# Minibinder substitutions against glutaredoxin-related protein 5

The target was mitochondrial glutaredoxin-related protein 5, which takes part in iron-sulfur cluster biogenesis.

Target sequence: MNTLIRSTARCFRAGAVLNIPQVDRHLPYASARLMCSADIEKNVAEMVKKDKVVVFMKGTPAQPMCGFSNAVVQILRMHGVDDYASYNVLEDQDIRQGVKTFSNWPTIPQVFFNGEFVGGCDILLQMHQNGDLVDEFKKLGISSALLDAEQESK

Starting minibinder, 94 residues: GDRDDGREEIERIYRAMKKLFKEAIKRAKRDGNPPEGIRQIELQLELAEAYFRLVRRSKNPKEAERIIEEFLEMFITMLRMMRRPRSDFDDEDD

The site centred on a helical stretch of the target from Gly67 to Met78, with neighbouring helices and loops around it. The binder faced it with its second and third helices and its C-terminal tail. All structures and changes in binding described here were computed, and none was checked by experiment. Each variant was made from the current lead, the best design up to that point, and compared with it.

## p.Arg39Glu and p.Glu92Asp

The variant with p.Arg39Glu and p.Glu92Asp ranked worse and was dropped. No reliable pose emerged for it. In helix 2, Arg39 had rested against the target's Phe68 and formed a salt bridge with its Asp122, while Glu92 in the tail had no stable contact. Placing a negative charge opposite Asp122 was the likelier cause, although neither substitution was tested alone.

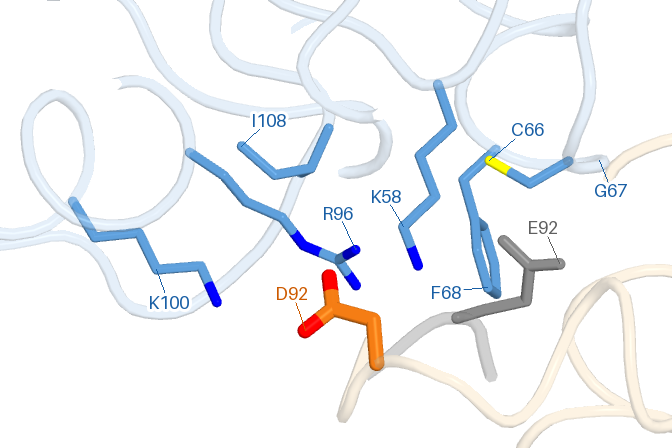
The p.Glu92Asp variant overlaid on the earlier pose near target Lys58, Phe68 and Arg96, with the old side chain gray, the new one orange and target residues blue. These views use one predicted model apiece and draw its polar contacts as dashes; some don't hold up in repeat predictions, and the text doesn't count them.

## p.Glu69Leu and p.Glu92Gln

Combining p.Glu69Leu with p.Glu92Gln left the ranking about level, so the starting design remained the current lead. Neither position, in helix 3 and the tail respectively, held a stable contact before or after. Elsewhere, binder Met81 left target Pro64 and binder Phe89 left target Met65, at no evident cost.

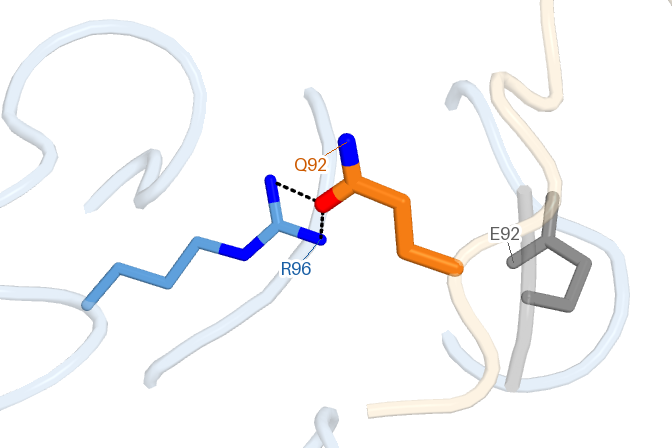
p.Glu92Gln near target Arg96, with the old binder overlaid on the new pose.

## p.Gln40Asp and p.Glu92Tyr

The pair p.Gln40Asp and p.Glu92Tyr gave a predicted gain and became the current lead. Gln40 in helix 2 had packed against the target's Phe68, whereas the shorter Asp40 only grazed Gly67 and Phe68. Tyr92 brought a previously unengaged tail position onto Phe68. This aromatic pairing may have helped, but its share could not be separated from that of Asp40.

The binder also gained a salt bridge from Lys59 to target Glu152. Its Asp94 traded packing against target Lys58 for packing against Lys100, and added a backbone hydrogen bond with Ile108.

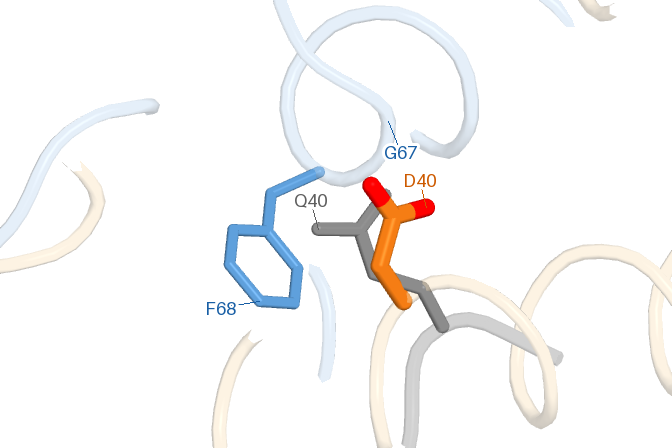
p.Gln40Asp beside target Gly67 and Phe68.

## p.Gln44Leu and p.Arg84Ile

With p.Gln44Leu and p.Arg84Ile, the modelled interaction became far weaker, and both were discarded. The variant could not be placed reliably on the target. Gln44 in helix 2 had hydrogen-bonded to the target's Asn70 and Gly67 backbone. Arg84, in the loop after helix 3, had lain against target Met65 and bonded to its backbone. Leucine and isoleucine side chains cannot make such bonds, which may explain the loss without showing which position mattered more.

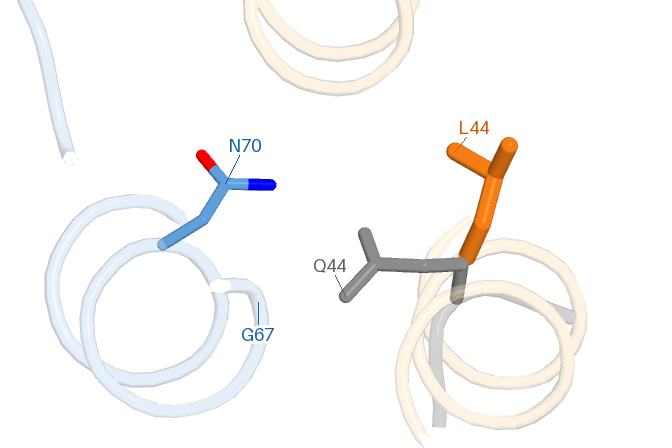
p.Gln44Leu beside target Gly67 and Asn70, with the variant overlaid on the earlier pose.

## p.Arg57Lys and p.Phe89Tyr

The conservative substitutions p.Arg57Lys and p.Phe89Tyr made little predicted difference and were not kept. Arg57 in helix 2 had only brushed the target's Ala149, and Phe89 in the tail had packed against its Met65 and Leu90. Neither replacement kept a stable contact, suggesting that these interactions contributed little.

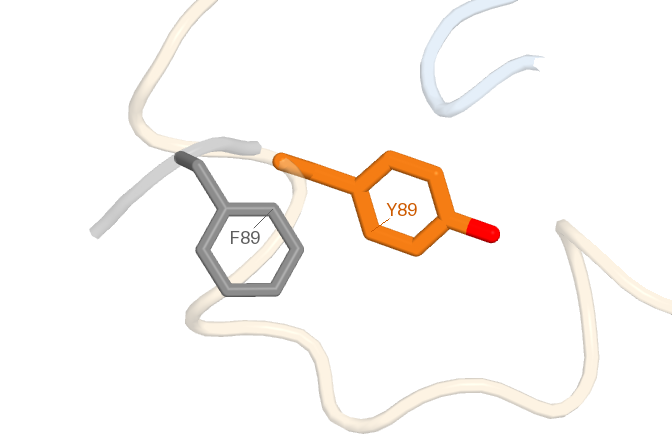
p.Phe89Tyr, with the old binder overlaid on the new pose and no target residue near enough to draw.

## p.Leu43Val

On its own, p.Leu43Val produced a large predicted gain and became the current lead. Leu43 in helix 2 had been touching only the target's Phe68, while Val43 packed against both Phe68 and Cys121. The shorter, branched side chain probably fitted this hydrophobic spot better and let the helix settle. Elsewhere, binder Asp91 gained a salt bridge with target Arg96, and binder Met81 lost contact with target Pro64.

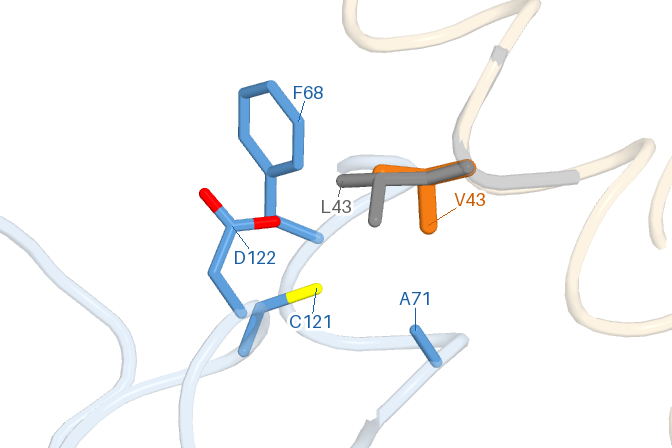
p.Leu43Val among target Phe68, Ala71, Cys121 and Asp122, with the old binder overlaid on the new pose.

## p.Ile10Thr and p.Leu54Tyr

The variant carrying p.Ile10Thr and p.Leu54Tyr ranked lower and was set aside. Position 10 in helix 1 had no stable target contact in either form. Leu54 in helix 2 had packed against the target's Met78 and Leu146, but Tyr54 lay against Leu146 and Ala149 instead. The pose shifted, and binder Ile68 left target Leu4. The ring may have fitted poorly beside Met78, though an effect of Thr10 on the binder's fold was also possible.

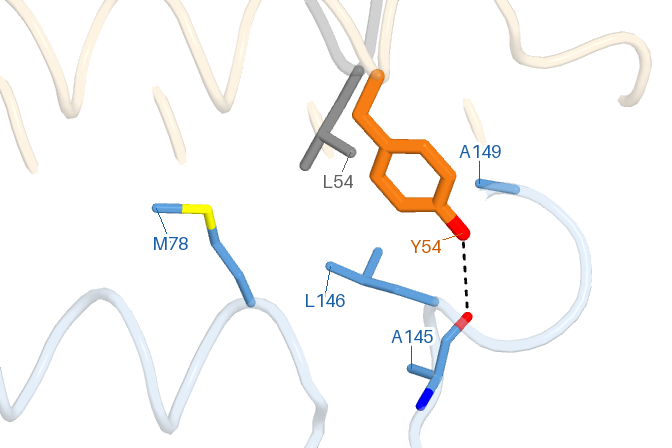
p.Leu54Tyr with target Met78, Ala145, Leu146 and Ala149.

## p.Ala50Ser and p.Ile67Tyr

Together, p.Ala50Ser and p.Ile67Tyr ranked higher, and both were carried forward. Ser50 in helix 2 kept alanine's packing against the target's Met78 and added a hydrogen bond to its His128. In helix 3, Tyr67 grazed target Leu146, where isoleucine had made no lasting contact. The small hydroxyl reaching a polar partner was a plausible source of the gain, but was not isolated. The gain came even though binder Gln44 lost its bond to target Asn70 and binder Leu47 left target Gln74.

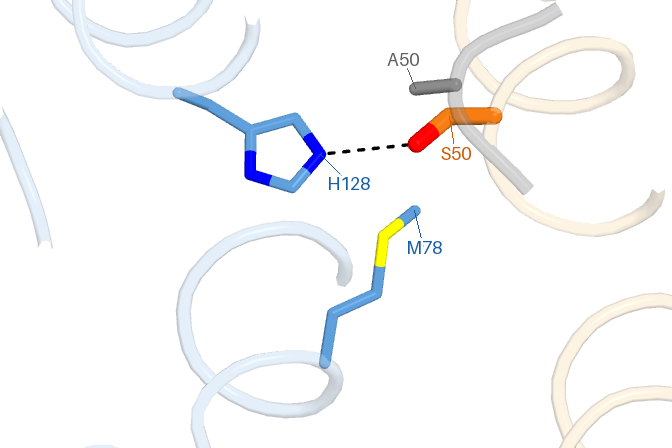
p.Ala50Ser with target Met78 and His128.

## p.Leu54His and p.Lys59Glu

Introducing p.Leu54His and p.Lys59Glu led to a predicted loss, leaving the current lead in place. The pose moved, and His54, like tyrosine before it, kept the target's Leu146 but lost Met78. In the loop after helix 2, Glu59 could not reproduce the salt bridge from Lys59 to target Glu152. Either substitution could have been responsible, although both rings tried at position 54 were consistent with a preference for leucine.

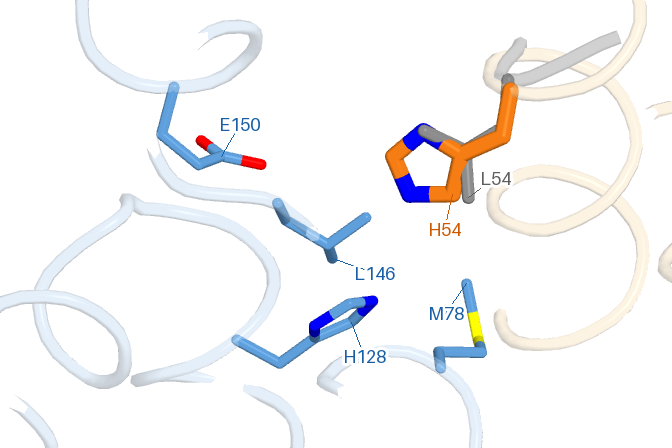
p.Leu54His with target Met78, His128, Leu146 and Glu150.

## p.Asp40Ser and p.Asp94Ser

The variant with p.Asp40Ser and p.Asp94Ser was about equal by the score and was not adopted. Ser40 packed against the target's Phe68, as Asp40 had in the current lead. The terminal Asp94 had formed salt bridges with target Lys58, Arg96 and Lys100 and a backbone bond with Ile108, whereas Ser94 made only a backbone hydrogen bond to Arg96. Binder Lys59 also lost its salt bridge.

New contacts may have compensated, as binder Gln44 bonded to target Asn70 again, Leu47 met target Leu125, and Met81 met target Gly67. Exposed salt bridges may also simply have been worth little.

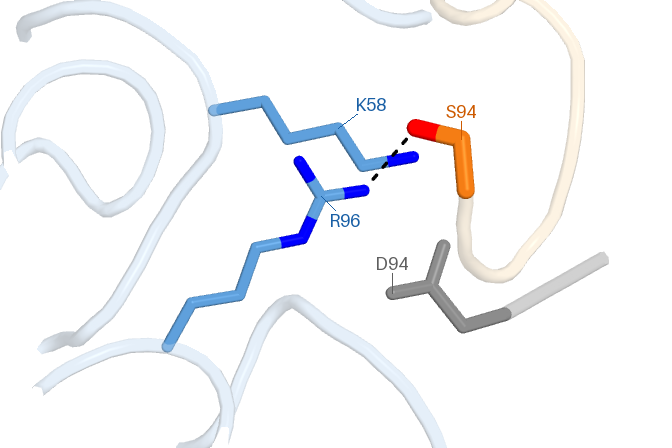
p.Asp94Ser near target Lys58 and Arg96, with the old binder overlaid on the new pose.

## p.Ile13Phe and p.Glu69Arg

No clear change in rank followed p.Ile13Phe and p.Glu69Arg, and neither was retained. Ile13 in helix 1 had skimmed the target's Thr8, a contact that Phe13 did not keep. Position 69 stayed off the target with either charge. The pose shifted and binder Met81 left target Met65, without an apparent penalty.

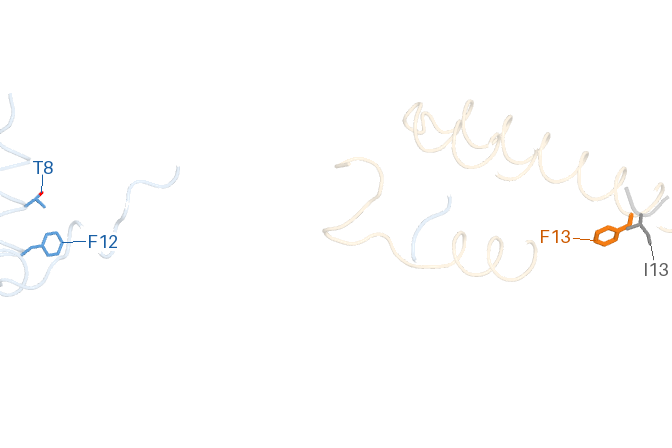
p.Ile13Phe near target Thr8 and Phe12.

## p.Leu47Ile and p.Glu73Asp

The modelled interaction grew stronger with p.Leu47Ile and p.Glu73Asp, making this variant the current lead. Leu47 in helix 2 had packed against the target's Ala71, Ile75 and Met78, and Ile47 exchanged Met78 for Gln74. Asp73 in helix 3 preserved the salt bridge to target Arg77 with a shorter side chain. Binder Gln44 also gained packing against target Gly67. A closer fit along the target helix was plausible, though neither substitution could be credited alone.

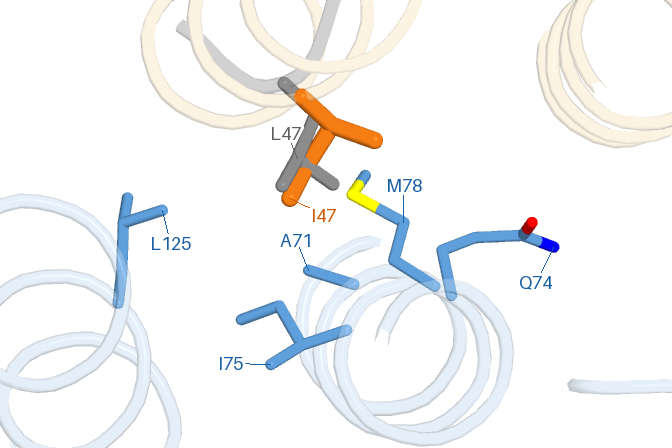
p.Leu47Ile among target Ala71, Gln74, Ile75, Met78 and Leu125.

## p.Glu36Ala

The single substitution p.Glu36Ala ranked worse and was rejected. Both side chains at this helix 2 position made only glancing contact with the target's Phe68, so local contacts did not explain the result. Farther away, binder Asp94 lost its salt bridge with target Lys58 and its backbone bond with Ile108, hinting at an indirect effect.

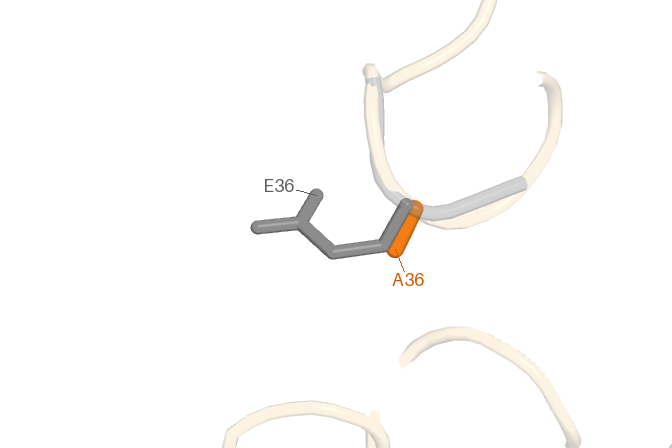
p.Glu36Ala, with the old binder overlaid on the new pose and no target residue within drawing range.

## p.Ile47Thr and p.Asp94Glu

Pairing p.Ile47Thr with p.Asp94Glu was inferior by the score, and the current lead stood. In a shifted pose, Thr47 kept the target's Gln74 but lost Ala71 and Ile75. Glu94 retained aspartate's charge yet gave up its salt bridges and Ile108 contacts, merely brushing target Thr107. Since the Ser94 variant had tolerated similar losses, a polar threonine facing hydrophobic residues was the likelier problem.

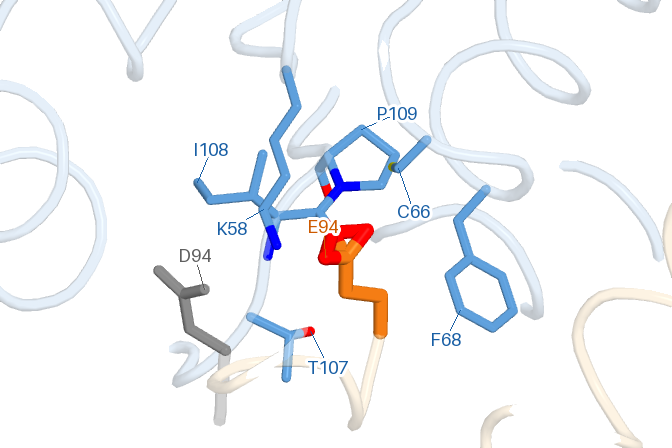
p.Asp94Glu near target Lys58, Phe68, Thr107 and Ile108, with the old binder overlaid on the new pose.

## p.Glu70Phe and p.Arg84His

The combination of p.Glu70Phe and p.Arg84His ranked much the same and was not carried forward. Phe70 in helix 3 kept glutamate's packing against the target's Arg77 and also reached its Ile20. Arg84 had by then only grazed target Met65, and His84 made no stable contact. The pose shifted, and binder Asp94 lost its salt bridges to target Lys58 and Arg96 and its packing against Lys100. These changes may have offset one another.

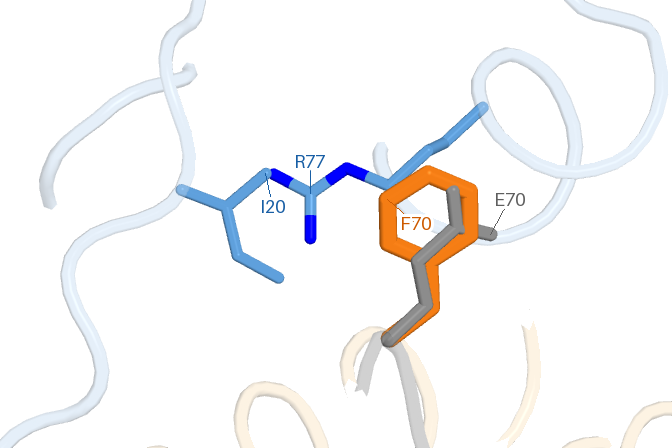
p.Glu70Phe with target Ile20 and Arg77, with the old binder overlaid on the new pose.

## p.Ile47Val and p.Asp94Tyr

Predicted binding was roughly unchanged by p.Ile47Val and p.Asp94Tyr, so the current lead was kept. Val47 lost the target's Ile75 but held Gln74 and, unlike the similarly shaped threonine, Ala71. This suggested that hydrophobic character mattered here. Tyr94 replaced aspartate's contacts with packing against target Phe68 and Thr107.

As the pose shifted, binder Tyr92 left target Phe68, and Asp91 lost its bonds to target Lys58 and Arg96. Binder Ile13 gained contact with target Thr8, and binder Leu20 with target Ala16 and Leu18.

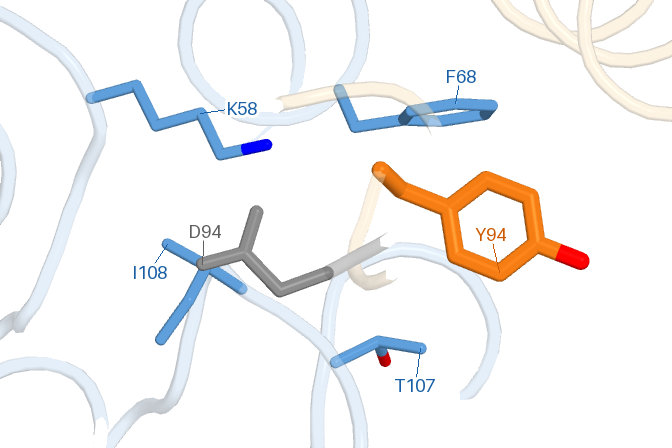
p.Asp94Tyr near target Lys58, Phe68, Thr107 and Ile108, with the old binder overlaid on the new pose.

## p.Glu70Val

Made alone, p.Glu70Val gave a predicted loss and was dropped. Val70 still packed against the target's Arg77. The pose shifted, and binder Gln44 even gained a hydrogen bond to target Asn70, and binder Asp91 a salt bridge to target Lys58. The contacts therefore offered no clear explanation. Charge alone seemed insufficient, since the Phe70 variant had held its rank, but valine's short reach or low helix propensity might have mattered.

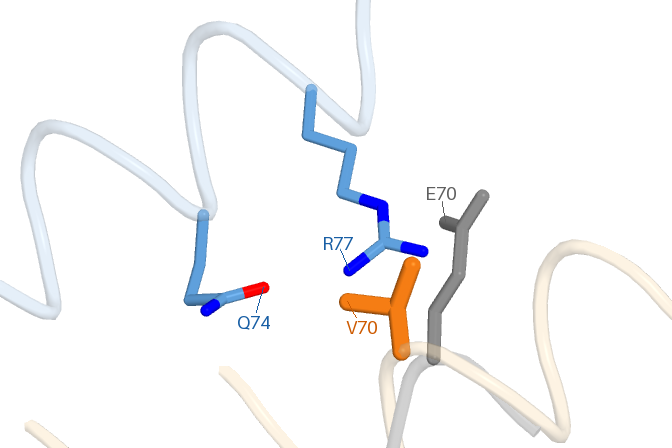
p.Glu70Val beside target Gln74 and Arg77.

## The resulting design

The best design overall was the variant that introduced p.Leu47Ile and p.Glu73Asp. It also carried p.Gln40Asp, p.Glu92Tyr, p.Leu43Val, p.Ala50Ser and p.Ile67Tyr. It ranked far better than the starting design, and its interface was predicted with confidence.

Final sequence: GDRDDGREEIERIYRAMKKLFKEAIKRAKRDGNPPEGIRDIEVQLEIAESYFRLVRRSKNPKEAERYIEEFLDMFITMLRMMRRPRSDFDDYDD

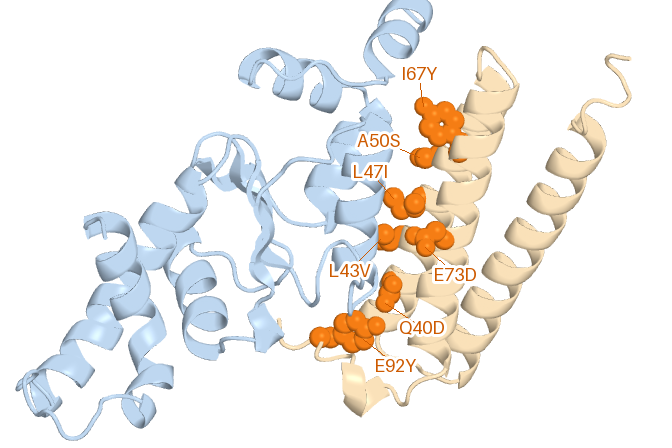
The whole final complex, with the target pale blue, the binder pale orange and side chains that differ from the start shown as orange spheres.

## What the predictions favored

Helix 2 carried the core of the modelled interface. The clearest preference was for a compact valine at binder position 43, against target Phe68, Cys121 and Leu125. Evidence from paired substitutions favored hydrophobic isoleucine at 47 against target Ala71, Gln74 and Ile75, with valine tolerated, and leucine at 54 against target Met78 and Leu146.

Around this core, the favored design used polar groups with specific partners. Binder Arg39 paired with target Asp122, Gln44 with the target's Gly67 backbone, Ser50 with target His128, Tyr51 with target Gln74, and Asp73 with target Arg77. In the tail, it placed an aromatic residue at 92 against target Phe68. Binder positions 57, 69, 89 and 94 appeared more permissive.

The predictions argued directly against alanine at binder position 36 and valine at 70. With less certainty, because other substitutions accompanied them, they disfavored an acidic residue at 39, threonine at 47, rings at 54, and removing the hydrogen-bonding side chains at 44 and 84 together.